# Editing a minibinder against cysteine dioxygenase

The target is cysteine dioxygenase.

Target sequence: FRYTRNLVDQGNGKFNLMVLCWGEGHGRYSSIHDHTDSHCFLKMLQGNLKETLFAWPDKKSNEMIKKSERILRENQCAYINDSIGLHRVENISHTEPAVSLHLYSPPFDTCHAFDQRTGHKNKVTMTFHSKFGIKTPFTTSGSLENN

Starting minibinder sequence: MSLDELLRNRRRSIEGFLAKTKEDLKRYLPSDDPEARRALRILLDIMDWAAENDNETVFEIAFDFFAEIVRQRRQ

This is the structural model for those sequences.
Amino acid sequence: FRYTRNLVDQGNGKFNLMVLCWGEGHGRYSSIHDHTDSHCFLKMLQGNLKETLFAWPDKKSNEMIKKSERILRENQCAYINDSIGLHRVENISHTEPAVSLHLYSPPFDTCHAFDQRTGHKNKVTMTFHSKFGIKTPFTTSGSLENN
Amino acid sequence: MSLDELLRNRRRSIEGFLAKTKEDLKRYLPSDDPEARRALRILLDIMDWAAENDNETVFEIAFDFFAEIVRQRRQ
Repeated sequence: FRYTRNLVDQGNGKFNLMVLCWGEGHGRYSSIHDHTDSHCFLKMLQGNLKETLFAWPDKKSNEMIKKSERILRENQCAYINDSIGLHRVENISHTEPAVSLHLYSPPFDTCHAFDQRTGHKNKVTMTFHSKFGIKTPFTTSGSLENN
Repeated sequence: MSLDELLRNRRRSIEGFLAKTKEDLKRYLPSDDPEARRALRILLDIMDWAAENDNETVFEIAFDFFAEIVRQRRQ
């Protein structure tokens, strides 16, 4: 499984606060995704993640343009919104898991995943492995959740 | 001090801290960086919500994000 998403608090609809747990090894990455006109505050709690920033695709079916890459190290924060661009996040360690804290305001439950080769997008729904410390009844590890 | 007084003081502590520091935090809202200003104002709004709801954990998280964004911009 690529990673789990664990909802912690919803602030009575003001925000979503969640923890993502990323396993070690290749294939532990999100889709390239947008943030649905929301704001994403990300902090590393454990381990490291590589963030790759992409430009919004044009109407042509072309490979997406990478704007930058960086390694978010333990205790570092990142911020992104749709005016900054799109991003993919990845645990590149073969041996160490990663844990990140995500705060989204306003909350959203859908976003788009983008195909890097063509820039084509698909709507995806955020699913949770657990909510408020309780596993969801139909959580399937390795399921096709967004990001 | 009674248990009731201790519980009231805990709640008052979060609200008191924010009331005392909020104007100082607002001084970090940049006029020349609309993206950063928007992000930091959202965090202030979340801190207000946390103080009103006596949610110390969310308050500390929002404050830490605020402080880190300010620190990174001054680098």

Every structure and binding outcome here was predicted by computation, and none was measured in an assay.

## Asp45 to Gln

Judged against the starting design, which served as the reference, Asp45 to Gln conferred diminished predicted binding. In the binder's second helix, Asp45 only grazed the target's Lys14, and Gln held no lasting contact. The binder's Trp49 also lost its packing and backbone hydrogen bond with target Gly11. A negative charge near the lysine may have helped hold this edge of the interface in place.

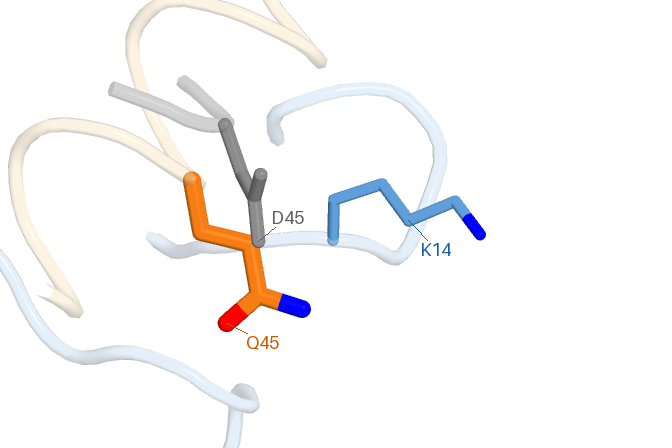
Asp45 to Gln beside target Lys14, with the old side chain in gray, the new one in orange and the target's residues in blue. Throughout, dashed lines are the polar contacts of just the one model drawn; the text goes by what most predictions agree on, which may be fewer bonds.

## Ile61 to Met

The bottom line on Ile61 to Met was much poorer predicted binding. From the binder's third helix, Ile61 had rested against the target's Leu17 and Leu101. The mutant could not be placed reliably on the target, leaving no contacts to compare. Met is also hydrophobic, so the compact, branched shape of Ile may have mattered.

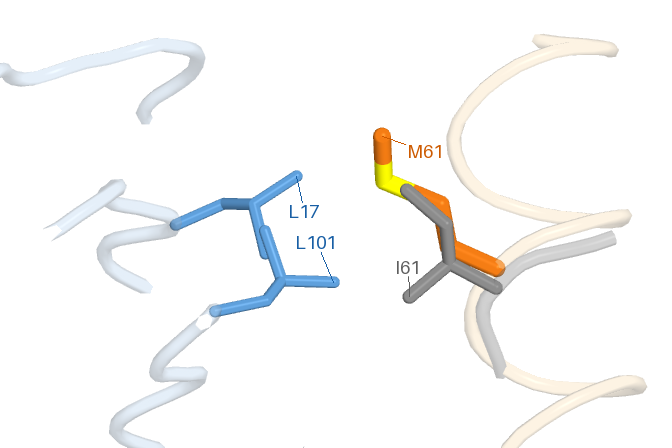
Ile61 to Met, with target Leu17 and Leu101.

## Phe65 to Asp

The Phe65 to Asp mutant was expected to bind far more weakly than the reference. Phe65, also in the third helix, had covered the target's Phe41, Leu42, Lys43, Cys77 and Leu103. With Asp, no convincing binding arrangement emerged. A short, charged side chain presumably could not cover this largely hydrophobic patch, and burying it would be costly.

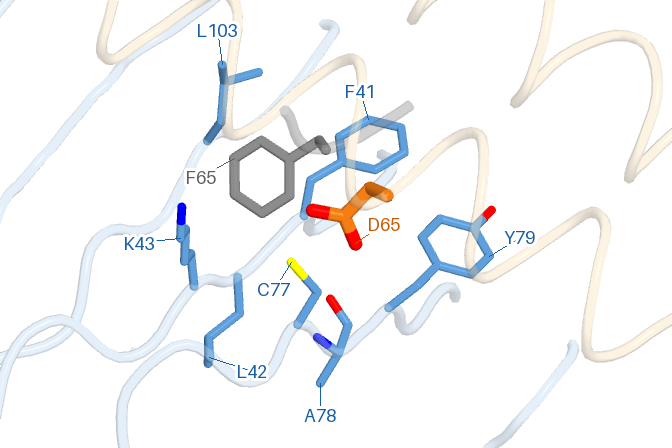
Phe65 to Asp among target Phe41, Leu42, Lys43, Cys77, Ala78, Tyr79 and Leu103.

## Asn53 to His

The Asn53 to His mutant was predicted to be about as good a binder as the reference, and the edit was not kept. Asn53, in the second helix, had brushed the target's Asn12, whereas His formed a hydrogen bond with it. A bond at the rim of an interface often adds little, because water can satisfy the same groups.

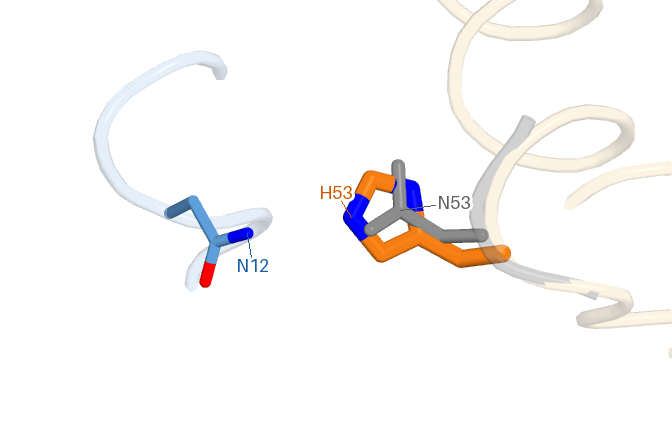
Asn53 to His next to target Asn12.

## Phe65 to Leu

Following Phe65 to Leu, predicted binding was reduced. Leu still sat against the target's Phe41 and Cys77, but no longer reached its Leu42, Lys43 or Leu103. The binder's Asp64 gained a salt bridge to target Lys43, which evidently did not compensate. Leu had suitable chemistry for the patch but probably too little reach.

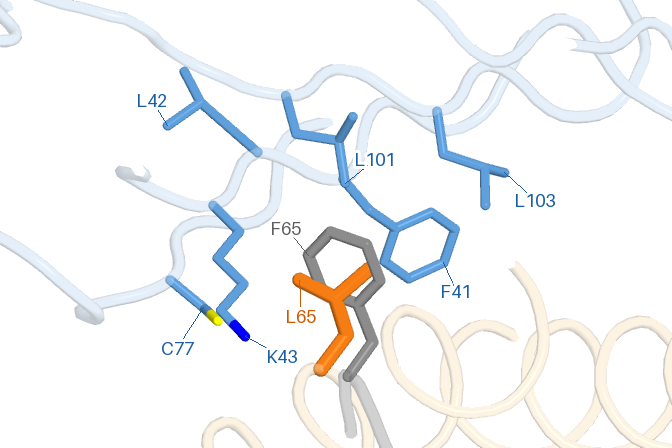
Phe65 to Leu, with target Phe41, Leu42, Lys43, Cys77, Leu101 and Leu103.

## Arg38 to Ala

In the model, Arg38 to Ala seemed unfavorable to binding. Arg38, in the second helix, had lain against the target's His39, which Ala hardly reached. Arginine offers a long stem and a flat tip as well as a charge, and losing that packing surface was the likely cost.

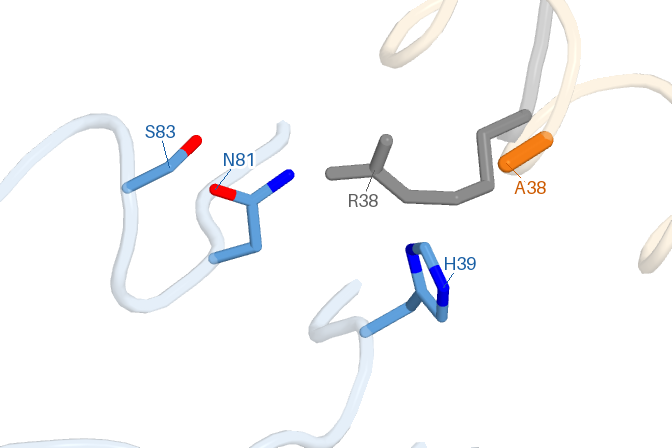
Arg38 to Ala near target His39, Asn81 and Ser83.

## Phe65 to Val

Compared with the reference, Phe65 to Val greatly diminished predicted binding. The broad contact around the target's Phe41, Cys77 and Leu103 gave way to a complex that could not be modelled with confidence. Val is even shorter than Leu and less comfortable in a helix, so hydrophobic character alone was apparently insufficient.

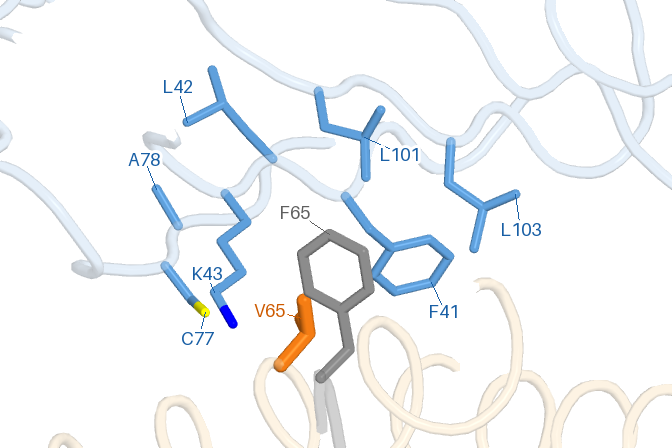
Phe65 to Val among target Phe41, Leu42, Lys43, Cys77, Ala78, Leu101 and Leu103.

## Ile61 to Tyr

For Ile61 to Tyr, the result was poorer predicted binding. Tyr kept the contact with target Leu101 but lost the one with Leu17. Elsewhere, the binder's Arg38 gained a hydrogen bond to target His39, and its Asp64 formed a salt bridge with target Lys43. Together with the Met mutant, this suggested that the spot suited a compact side chain better than a longer one.

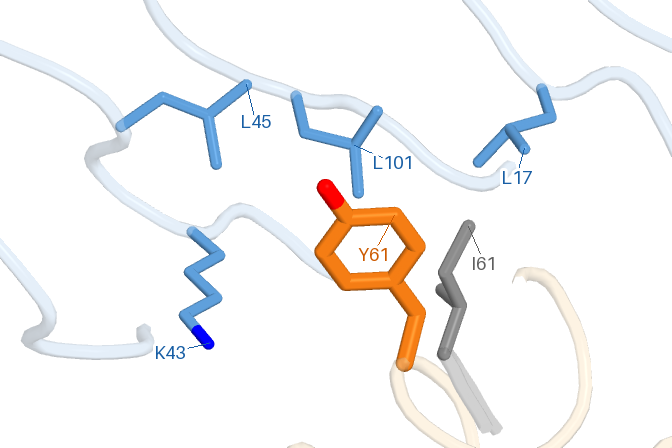
Ile61 to Tyr, with target Leu17, Lys43, Leu45 and Leu101.

## Asn53 to Glu

The Asn53 to Glu mutant was expected to show weaker binding than the reference. Glu gave up the faint contact with target Asn12, and the binder's Trp49 lost its hydrogen bond to the backbone of target Gly11. New polar links, from binder Arg38 to target His39 and binder Asp64 to target Lys43, did not offset this. Since His was tolerated, the negative charge may have been the problem, though the contacts did not establish that.

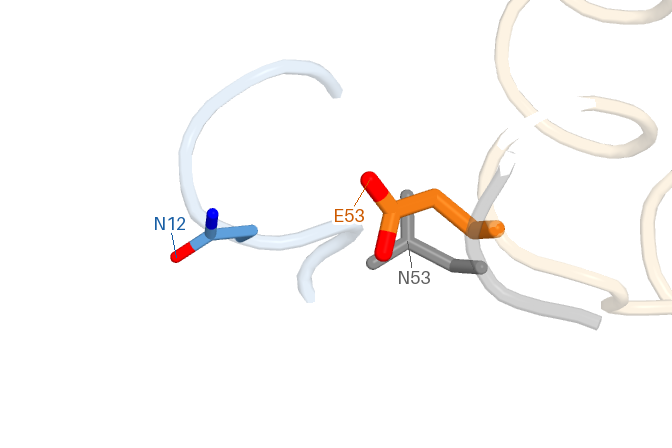
Asn53 to Glu next to target Asn12.

## Glu35 to Leu

The Glu35 to Leu mutant was a much worse binder than the reference in the predictions. From the second helix, Glu35 had hydrogen-bonded to Asn81 and Ser83 in a target loop. Leu leaned against Asn81, but its side chain could form no such bonds. This polar loop appeared to need a polar partner.

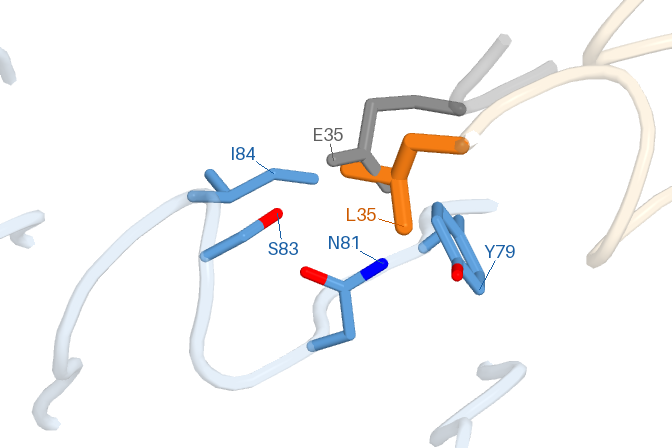
Glu35 to Leu, with target Tyr79, Asn81, Ser83 and Ile84.

## Phe65 to Met

After Phe65 to Met, predicted binding was enhanced, and this mutant became the reference. Met retained the contacts with target Phe41, Lys43, Cys77 and Leu103, and traded Leu42 for Leu101. Its long, flexible side chain could probably follow the surface in a way that the shorter Leu and Val could not.

Nearby, binder Glu68 settled against target Gln76, while binder Trp49 lost its hydrogen bond to target Gly11, which was therefore not essential. The salt bridge from binder Asp64 to target Lys43 also formed, but it had appeared in less successful mutants and was unlikely to explain the gain alone.

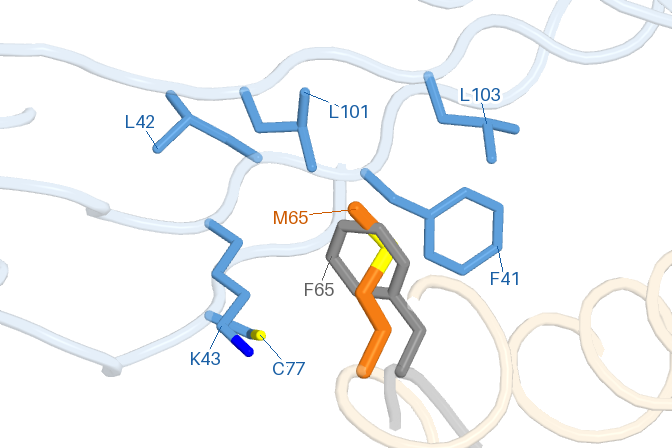
Phe65 to Met among target Phe41, Leu42, Lys43, Cys77, Leu101 and Leu103.

## Ala39 to Asp

Placed in the new reference, Ala39 to Asp appeared highly unfavorable to predicted binding. Ala39, in the second helix, had nestled against the target's Phe41 and Tyr79, and the mutant had no dependable fit on the target. Asp probably brought too much bulk and an unpaired charge to these aromatic rings.

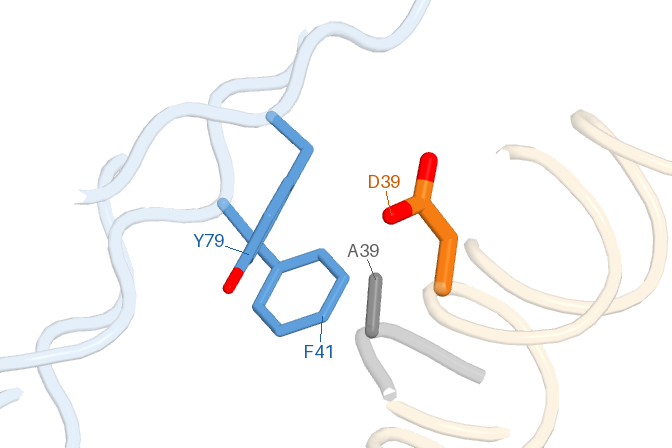
Ala39 to Asp facing target Phe41 and Tyr79.

## Ile46 to Leu

Relative to the reference, Ile46 to Leu conferred diminished predicted binding. This second-helix position stayed in touch with target Leu103 but exchanged target Phe15 for Lys14, and the binder's Met65 lost its own contact with Leu103. Ile and Leu are the same size, so moving the branch point likely disturbed how neighboring side chains fitted together.

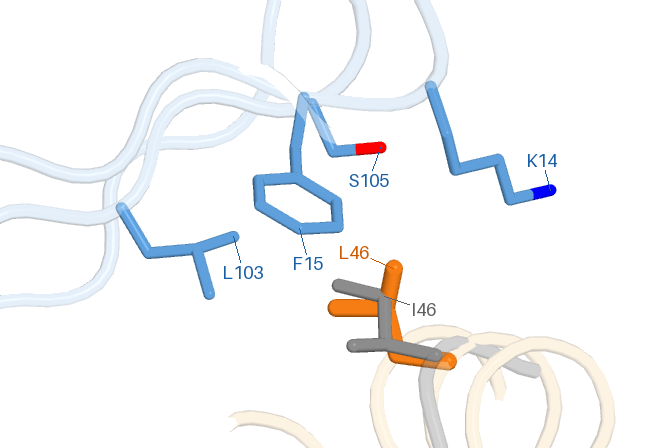
Ile46 to Leu, with target Lys14, Phe15, Leu103 and Ser105.

## Gln72 to Leu

Gln72 to Leu came down to much poorer predicted binding. Near the end of the third helix, Gln72 had formed a hydrogen bond with the backbone of Cys77, in a target strand. Leu only skimmed that residue. Its side chain could not satisfy a backbone polar group, so the helix probably lost an anchor.

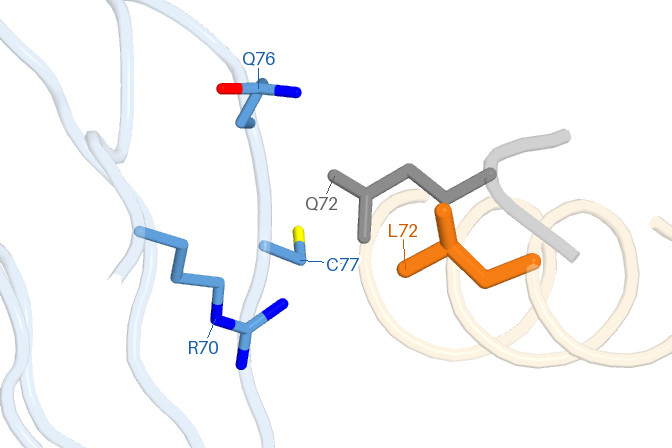
Gln72 to Leu near target Arg70, Gln76 and Cys77.

## Ile42 to Glu

The Ile42 to Glu mutant was expected to bind more strongly than the reference, and took its place, with Met65 retained. In the second helix, Ile42 had packed against the target's His39 and Phe41. Glu preserved that packing and also reached target Ser105, forming a hydrogen bond with it. The binder's Asp45 gained a salt bridge to target Lys14 as well. Glu seemed to suit this mixed surface, offering a carbon stem to the rings and a polar tip to the serine.

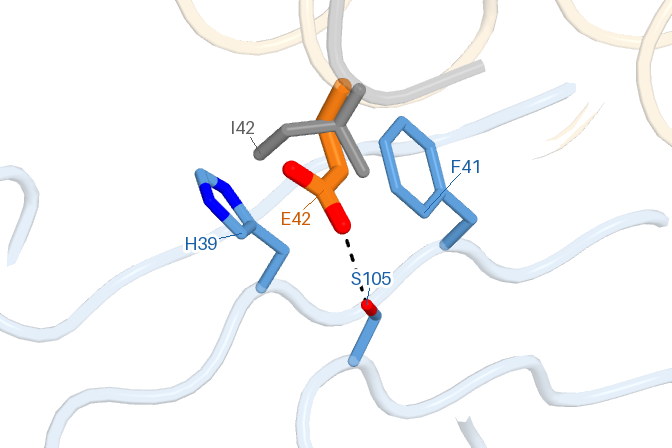
Ile42 to Glu, with target His39, Phe41 and Ser105.

## Leu43 to Met

The Leu43 to Met mutant was predicted to be a far worse binder than the reference. Leu43, in the second helix, had pressed on the target's Phe41, whereas Met found no stable contact. The binder also lost the links from its Asp45 to target Lys14, its Asn55 to target Asp9, and its Met65 to target Leu103. Such scattered losses suggested that Leu43 helped seat the whole binder.

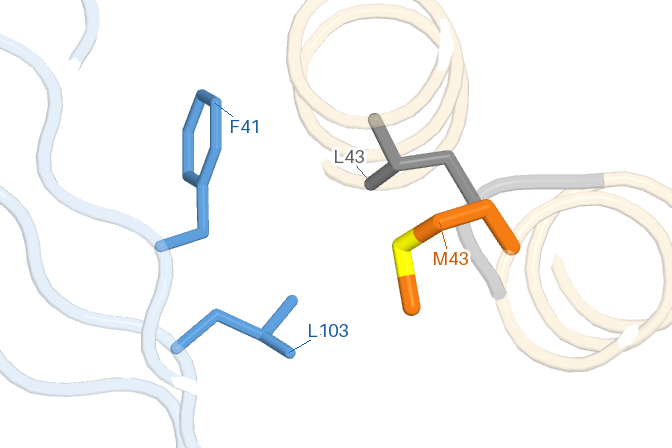
Leu43 to Met near target Phe41 and Leu103.

## Glu35 to Leu alongside Met65 and Glu42

With Glu35 to Leu in the updated reference, predicted binding was sharply reduced. Leu kept a contact with target Ile84 and added Tyr79, but gave up the hydrogen bonds to Asn81 and Ser83. Binder Glu42 also stopped packing against target Ser105, and the salt bridge from binder Asp45 to target Lys14 disappeared. As in the starting design, hydrophobic contact appeared to be a poor substitute for hydrogen bonding to this loop.

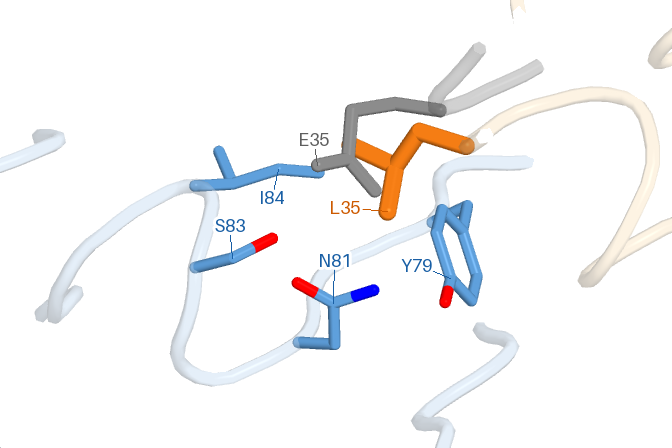
Glu35 to Leu beside target Tyr79, Asn81, Ser83 and Ile84.

## Glu42 to Leu

Glu42 to Leu seemed strongly unfavorable to modelled binding. Leu still packed against the target's His39, Phe41 and Ser105, but could not hydrogen-bond to the serine. Binder Val58 gained a contact with target Asp9, while the links from binder Asp45, Met65 and Glu68 to target Lys14, Leu103 and Asn75, respectively, were lost. With both Ile and Leu trailing Glu, the polar tip was the likeliest source of its advantage.

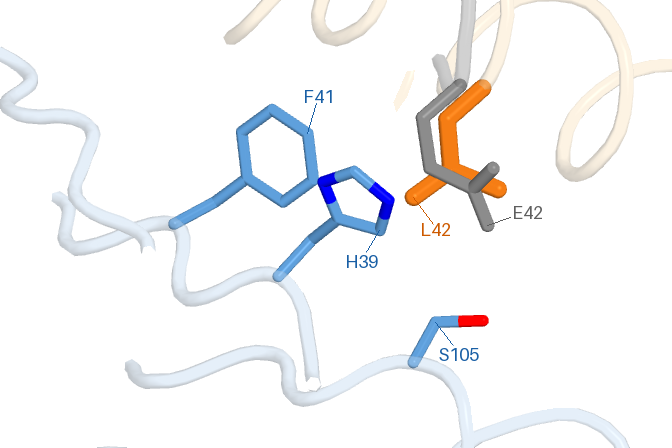
Glu42 to Leu, with target His39, Phe41 and Ser105.

## The resulting design

The best design carried Phe65 to Met and Ile42 to Glu. It was predicted to bind far better than the starting design, and its interface was modelled with confidence.

Final sequence: MSLDELLRNRRRSIEGFLAKTKEDLKRYLPSDDPEARRALRELLDIMDWAAENDNETVFEIAFDMFAEIVRQRRQ

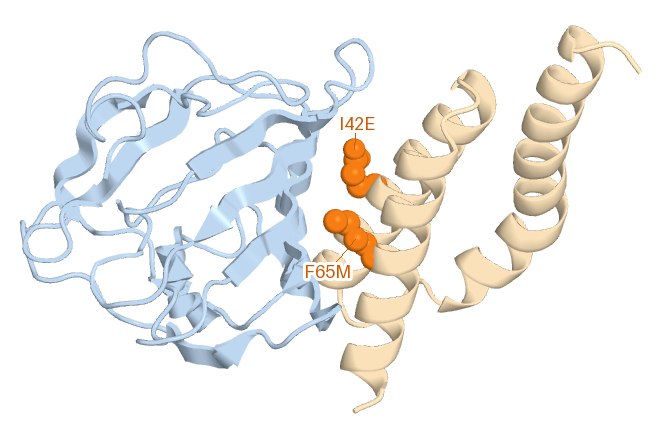
The whole final complex, with the target in pale blue, the binder in pale orange and the side chains that differ from the start as orange spheres.

## What this target wants from a binder

The predictions favored closely fitted hydrophobic side chains over the target strands bearing Phe41, Cys77, Leu101 and Leu103. Binder position 65 needed reach, with Met ahead of Phe, and Leu, Val and Asp all behind. Little Ala39, branched Leu43, Ile46 and Ile61, and long Arg38 each beat the replacements tried. The binder's Trp49, Val58 and Ile69 also contributed packing, though they were never edited.

Around that patch, the predictions favored polar partners: binder Glu35 for target Asn81 and Ser83, binder Glu42 for target Ser105, binder Gln72 for the backbone of target Cys77, and binder Asp45 for target Lys14. Binder position 53 accepted Asn or His but fared worse with Glu.

The computed outcomes argued against replacing the hydrogen-bonding residues at 35, 42 or 72 with Leu, putting Asp into the hydrophobic patch at 39 or 65, and treating similar hydrophobic residues as interchangeable. Met improved predicted binding at position 65, yet greatly weakened it at 43 and 61.